The target is a HEPN domain-containing protein from Candidatus Melainabacteria bacterium GWF2_37_15, and the starting design is a helical minibinder of 85 residues.

Target sequence: MEDKEILINNWLLKSDESFEDAKINIDNNRLSNAQNRVYYAVFYAVSALAQKLGFITSKHNQLRAWFNREFVKTKQVDNRYSKIYTKLFDNRHKSDYTFSFKPTKQTIQEELKEAQEFIQVIKQLIINKGEQHE

Starting binder: SIEEELKREFERTYPEILESFRNSVPRAIAAHEAADAADPDSSEFDRAADRAALQEMIELYKIGFQTMRRMLTEEYRRQLREAAQ

A model of the two together, with the target as the first chain:
């Protein structure tokens, strides 16, 4: 296995773990924790894609800007997923600072489905870029 | 001898992997510091979250290095065991 693939797979593992943690938190009615974990499942998947393509950032906003510039503006990814990414990012922030913000179980279950869909698109991009030498 | 050949192959491969992972950590830190300097108006919440992301990235690089070192060492020892049989 190539050195790069180890790092990419480690990011994807963190994504899978965060996704499973979100499900567990939903089942235990820990809805703010679940919402946070849904965001991080997406963040780690996009981090894996960035690792694949040699883009290095530890800044949440730079990663999102990079993804939008490289994949959404170029129409490789539907703009719907840019909206999902931004919504998850904003709700993670609001949940951390706004004590009156109370997500519902139904809302977080919806966000989990949207995140799963987005993560699968990201995983497919990682596969396709390996085949295209880019 | 077979052992000498296996050692030579291991010593040829290992430095390349070491250099790759070692350079990743200082590059990540430098990129993070440059991004902070370029955005002086970011909130402390955002900066704290980004510092945590840097720490996770560094930890994954270190885990990746240890994983690769372990895999190469295990393969080398497996080859030695087979050569002794």
């Amino acid at each position: 296995m190539e050195d790069k693939e180890i790092l990419i797979n480690n990011w994807l593992l963190k994504s899978d773990e965060s996704f499973e943690d979100a499900k567990i938190n939903i089942d235990n009615n820990r809805l703010s924790n679940a919402q946070n974990r849904v965001y991080y499942a997406v963040f780690y998947a996009v981090s894996a894609l960035a690792q694949k393509l040699g883009f290095i950032t530890s800044k949440h906003n730079q990663l999102r800007a990079w993804f939008n510039r490289e994949f959404v503006k170029t129409k490789q990814v539907d703009n719907r997923y840019s909206k999902i990414y931004t919504k998850l990012f904003d709700n993670r922030h609001k949940s951390d600072y706004t004590f009156s913000f109370k997500p519902t179980k139904q809302t977080i279950q919806e966000e989990l489905k949207e995140a799963q869909e987005f993560i699968q698109v990201i995983k497919q991009l990682i596969i396709n870029k390996g085949e295209q030498h880019e | 001898s077979i052992e000498e050949e296996l050692k030579r192959e291991f010593e040829r491969t290992y430095p390349e992997i070491l250099e790759s992972f070692r350079n990743s950590v200082p590059r990540a830190i430098a990129a993070h510091e440059a991004a902070d300097a370029a955005d002086p108006d970011s909130s402390e919440f955002d900066r704290a979250a980004d510092r945590a992301a840097l720490q996770e990235m560094i930890e994954l690089y270190k885990i990746g290095f240890q994983t690769m070192r372990r895999m190469l060492t295990e393969e080398y020892r497996r080859q030695l065991r087979e050569a002794a049989q």

The binder's second helix supplies most of the interface. Its L60, Y61 and M68 lie along a target helix bearing D3, I6, L7, N10, W11 and K14, while its D50, A53, L54 and M57 meet the target loop around S58 and K59. Binder F45 reaches toward target H93. From the first helix, binder H32 hydrogen-bonds to target S58, and D36 forms a salt bridge with K59.

Every structure here is a prediction, and every change in binding is a model's judgment of that structure, with nothing measured. Each mutant is built from, and compared with, the best design so far, called the template. Swaps always name binder residues.

The first mutant combines D46E and E56V. Binder D46 only grazes target H93, while E56 rests against target Y44 and hydrogen-bonds to it. The mutant ranks far lower, and the model cannot place it reliably. Valine cannot make that hydrogen bond and is a weak helix former, but the longer acid at 46 could equally be responsible.

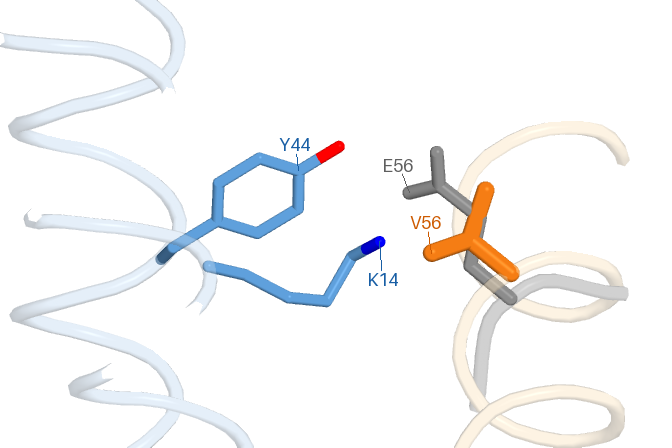
E56V near target K14 and Y44, overlaid on the template's pose, with the old side chain gray, the new one orange and target residues blue. Throughout, dashed lines are the polar contacts of just the one model drawn; the text goes by what most predictions agree on, which may be fewer bonds.

L60H replaces a leucine that lies against target N10, W11 and K14. The score is about level, so leucine stays. Histidine packs against L7, N10 and W11, and hydrogen-bonds to W11 and the L7 backbone. These bonds may simply repay the cost of taking a polar group out of water.

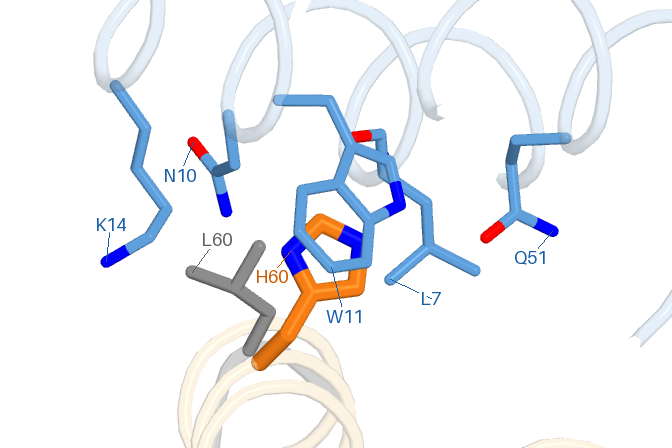
L60H among target L7, N10, W11, K14 and Q51.

Next come M57P and M68Y. Binder M57 touches target W11 and S58, and M68 touches D3 and I6. This mutant is a poorer predicted binder. It docks differently, and neither new residue keeps a stable contact. Proline may distort the second helix, though the bulky tyrosine could also contribute.

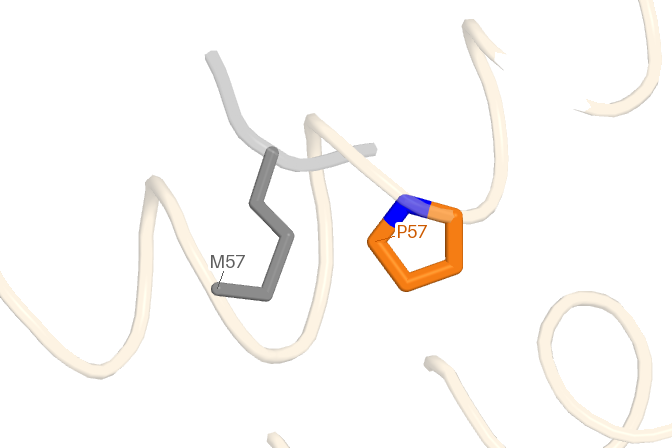
M57P, with the template overlaid on the mutant's pose and no target residue near enough to draw.

E56M is paired with G64A. Binder E56 holds target Y44, while G64 only skims I6, L7 and N10. The mutant scores above the template and replaces it. Methionine lies against target W11 and K14, and alanine against L7, although binder F21 loses its contact with L7. Both swaps add nonpolar surface, and alanine generally steadies a helix better than glycine, but this mutant cannot separate their effects.

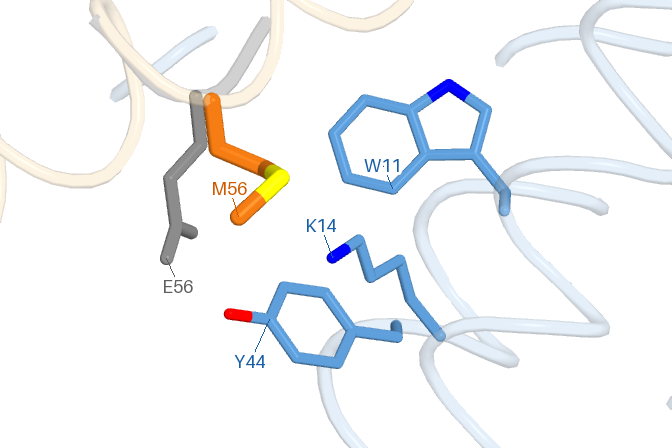
E56M with target W11, K14 and Y44.

H32T and F45Q alter the histidine bonded to target S58 and the phenylalanine resting on target H93. The result is far inferior by the score. Yet threonine keeps the S58 bond, and glutamine both touches and hydrogen-bonds to H93. Binder M56 slips off target W11. Losing the aromatic ring is a plausible cause, though either swap could matter.

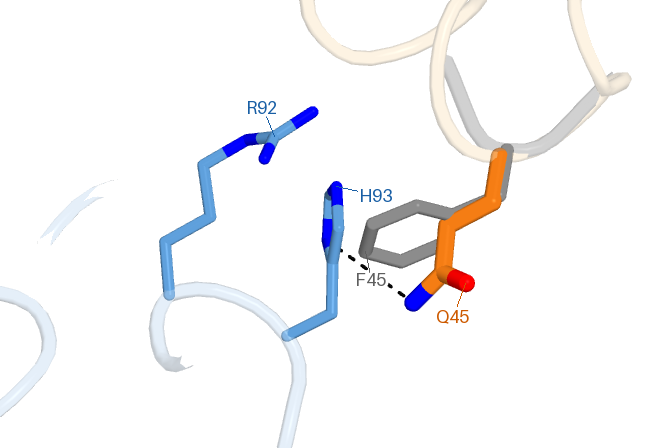
F45Q beside target R92 and H93.

F45E changes that same phenylalanine on target H93 by itself. It ranks much lower. Glutamate still touches H93, while binder M68 loses target D3. Since both polar replacements keep the contact and appear in much poorer designs, the site probably favors a broad hydrophobic face.

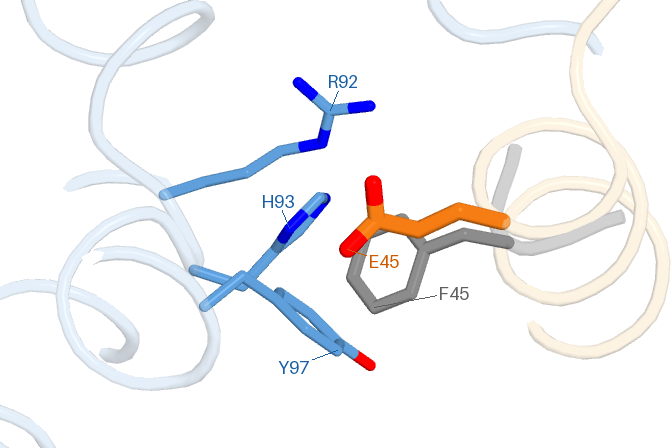
F45E with target R92, H93 and Y97.

A53P replaces a small residue nestled against target F43 and S58. The mutant scores far below the template. Proline retains those neighbors and adds H60, but binder A35 and D36 release target K59, and F45 leaves H93. Binder Y14, I17 and E16 now approach target D3, with E16 bringing like charges together. Proline lacks the amide hydrogen a helix needs, so a distortion probably shifts the whole interface.

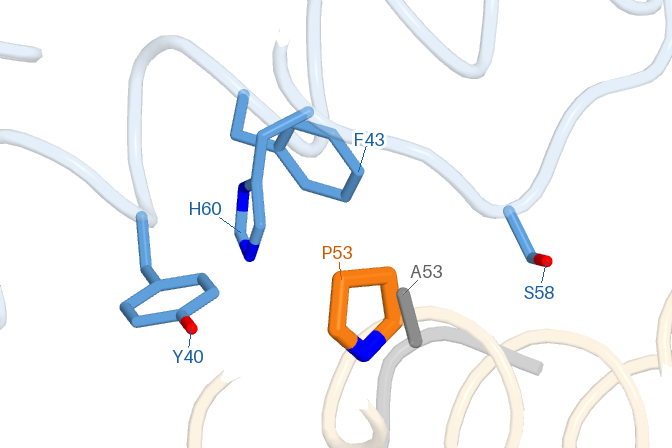
A53P among target Y40, F43, S58 and H60.

L60N returns to the leucine on target N10, W11 and K14. The ranking is essentially unchanged, and the swap is not kept. Asparagine touches L7 and N10, hydrogen-bonding to N10 and the L7 backbone. As with histidine, polar bonds seem to offset lost hydrophobic packing.

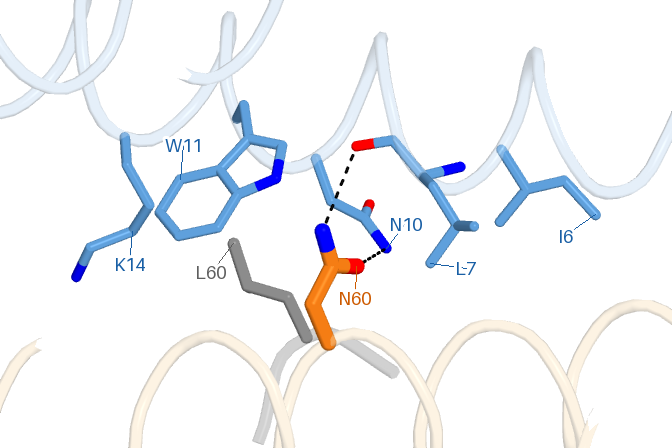
L60N with target I6, L7, N10, W11 and K14.

D46S removes an aspartate that, in this template, forms a salt bridge with target R92. The mutant is a much poorer predicted binder, with no dependable placement. Serine is short and uncharged, so the lost pairing with arginine is a likely cause. Charge may not be everything, since the earlier mutant carrying glutamate here also fell, albeit with a second swap.

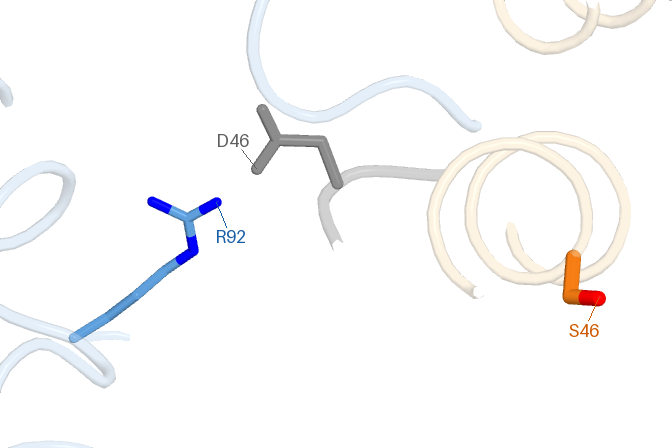
D46S near target R92, overlaid on the template's pose.

Y61G and A64K change residues that both rest on target L7. Together they rank far lower, and the docking becomes uncertain. Glycine strips away a ring and loosens the helix, while lysine puts a long charged chain beside a hydrophobic residue. Either could spoil this patch.

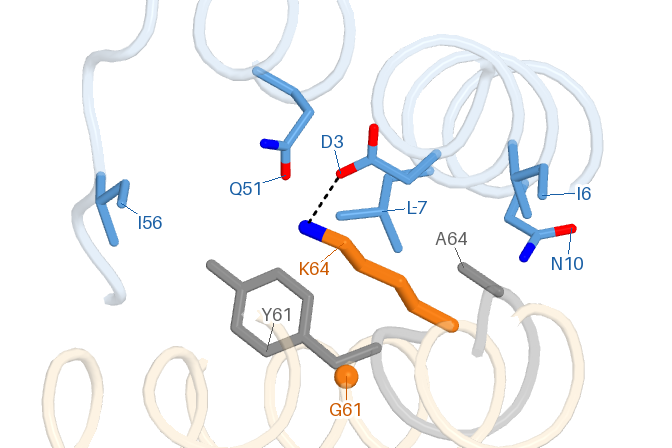
Y61G and A64K with target D3, I6, L7, N10, Q51 and I56.

P26A changes a proline in the first helix that has no lasting contact with the target. The mutant is superior by the score and becomes the template. Alanine makes no lasting contact either, but binder H32 now packs against target K59, while L60 loses K14. The benefit is probably indirect: a more regular helix may present its other side chains better.

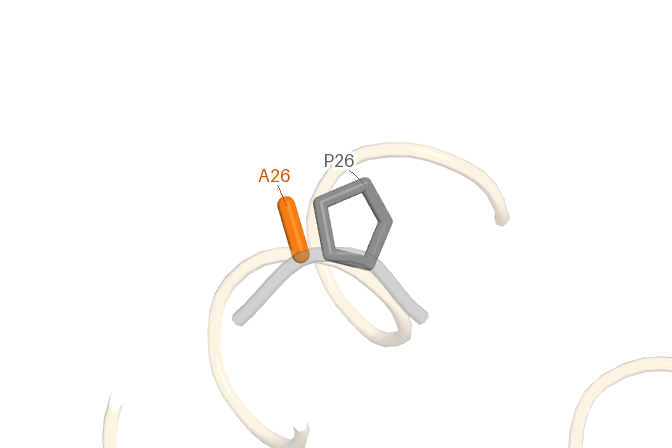
P26A, with no target residue near enough to draw.

D46L comes with Y61L. In the current template, binder D46 just brushes target R92, and Y61 lies on L7. The pair scores far below it, and no trustworthy pose emerges. One leucine removes a charge near arginine and the other removes an aromatic ring, so the cause cannot be assigned.

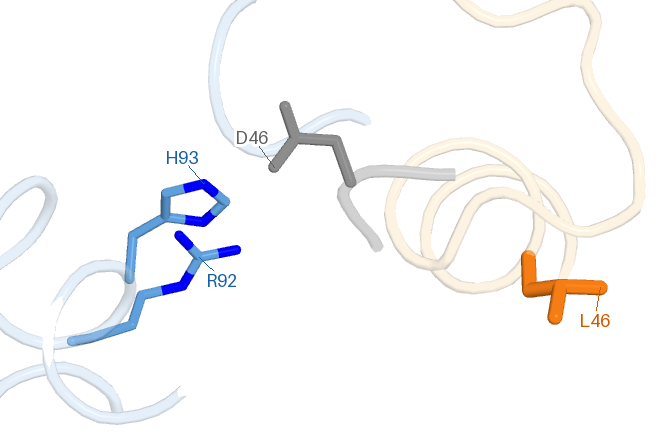
D46L near target R92 and H93, overlaid on the template's pose.

M56E restores the original glutamate in place of the methionine on target W11 and K14. The two designs rank about equally, and methionine remains. Glutamate regains its packing and hydrogen bond with Y44; binder L60 recovers target K14, while A53 loses F43. Position 56 apparently has alternative ways to engage, which suggests that G64A supplied much of the earlier gain.

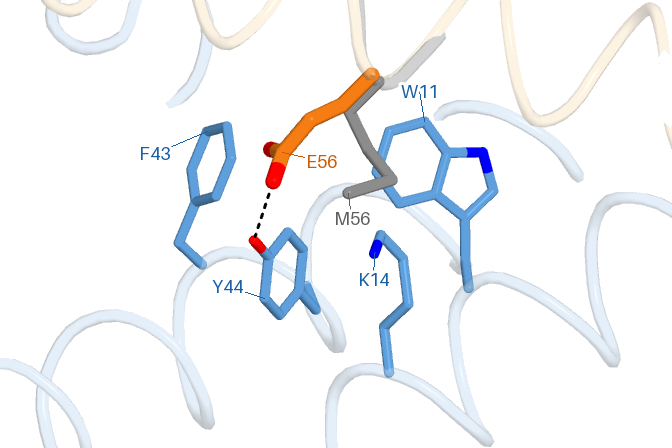
M56E with target W11, K14, F43 and Y44.

R27Q is then combined with M56E. Binder R27 leans on target I56, and M56 on W11 and K14. The score hardly moves, and neither swap is retained. Glutamine still touches I56, glutamate again bonds to Y44, and binder L60 again reaches K14. The contact at 27 seems not to need a positive charge.

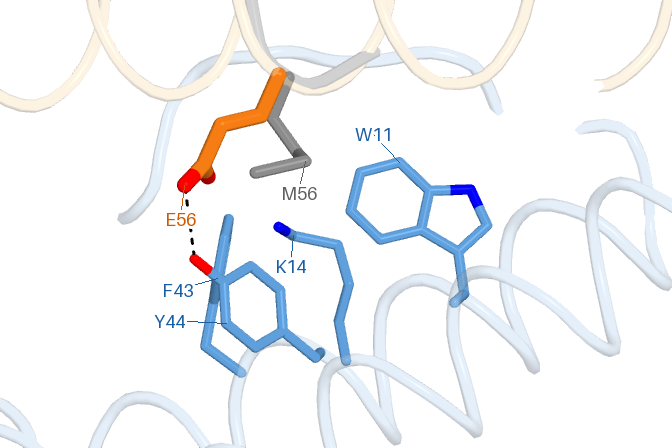
M56E in the double mutant, with target W11, K14, F43 and Y44.

A35V and D46N change the alanine against target K59 and the aspartate at the fringe of R92. This is a far poorer predicted binder, and its position on the target is unresolved. Asparagine keeps aspartate's shape without its charge, and branched valine may crowd K59. Every mutant lacking D46 has fallen sharply, more than its modest contacts would suggest, though only D46S tests the position alone.

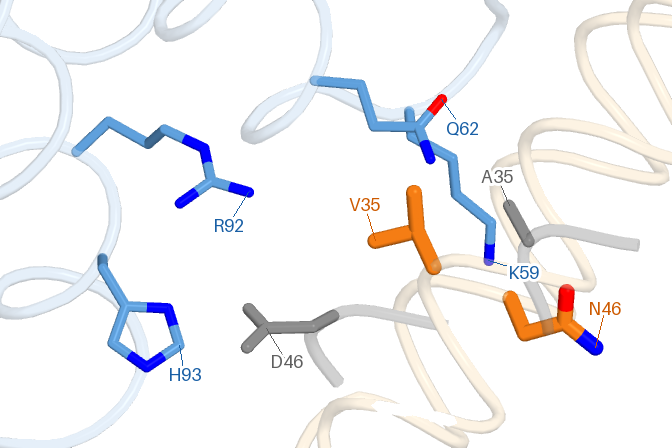
A35V and D46N with target K59, Q62, R92 and H93, overlaid on the template's pose.

I63M replaces an isoleucine in glancing contact with target N10. It scores on a par with the template, which stays. Methionine is just as marginal a neighbor of N10, so this edge position probably contributes little with either residue.

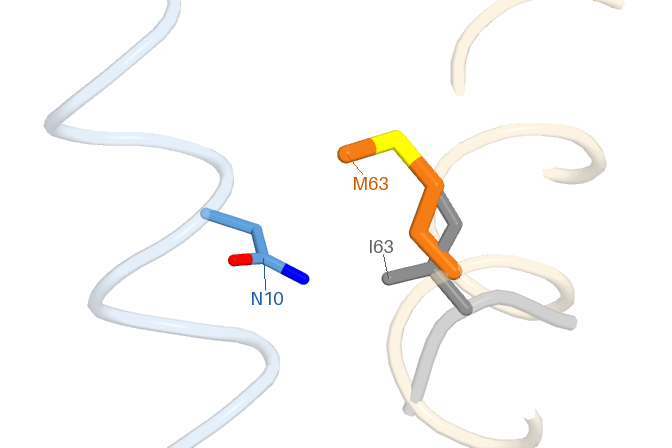
I63M beside target N10.

L54H and M56L alter the leucine against target S58 and the methionine against W11 and K14. The mutant ranks much lower and finds no convincing binding arrangement. A polar ring may fit badly against the loop, or branched leucine may lack methionine's reach; the pairing leaves this open.

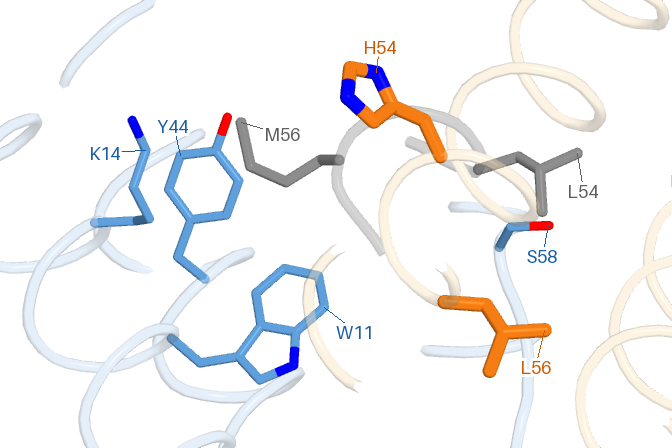
L54H and M56L with target W11, K14, Y44 and S58, overlaid on the template's pose.

D50S replaces an aspartate that packs against target K59, forms a salt bridge with it and hydrogen-bonds to the H60 backbone. The mutant is greatly inferior by the score, and the model cannot dock it with confidence. Serine has neither the charge nor the reach of the carboxylate, which probably anchors the binder to this loop.

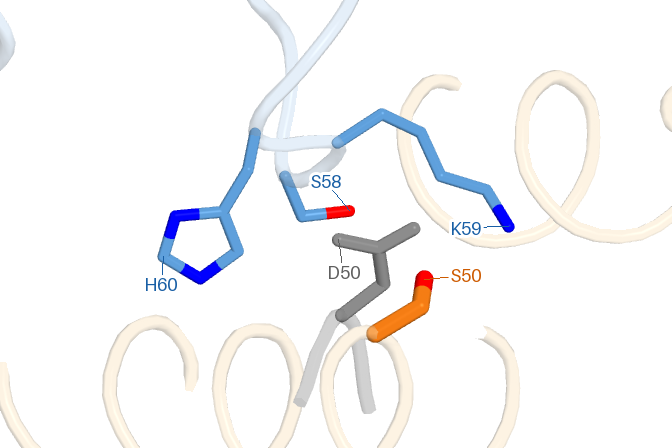
D50S with target S58, K59 and H60, overlaid on the template's pose.

The best design overall carries P26A, E56M and G64A. It ranks higher than the start, and its interface is predicted with confidence.

Final binder: SIEEELKREFERTYPEILESFRNSVARAIAAHEAADAADPDSSEFDRAADRAALQMMIELYKIAFQTMRRMLTEEYRRQLREAAQ

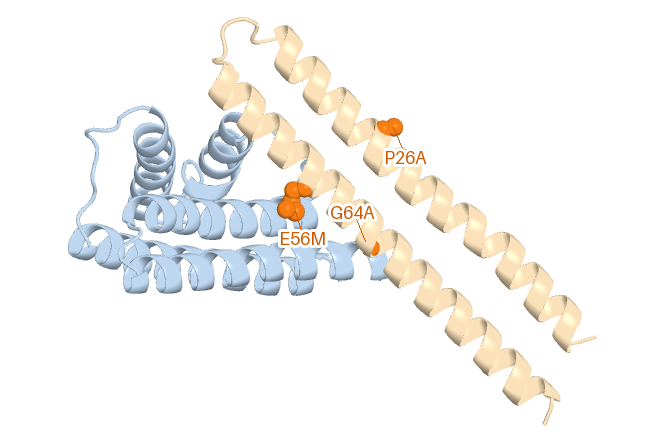
The final complex, with the target pale blue, the binder pale orange and side chains that differ from the start as orange spheres.

For this target, the predictions favor aspartate at binder position 50, facing target K59 and the H60 backbone, and at 46, near R92. They favor a hydrophobic ring at 45 against target H93 and Y97, and alanine at 53 against F43 and S58. Binder H32, A35, D36, L54 and M57 also surround the target loop, though none is tested alone.

Around target I6 and L7, the preferred design uses nonpolar packing from binder Y61, A64 and M68, again with individual contributions uncertain. There is more freedom at 56 (methionine or glutamate), 60 (leucine, histidine or asparagine), 63 (isoleucine or methionine) and apparently 27 (arginine or glutamine).

The predictions argue against removing the aspartates at 46 and 50, making 45 polar, or putting proline into the contacting helix. Regular helices appear to help even away from the target, as alanine at 26 suggests.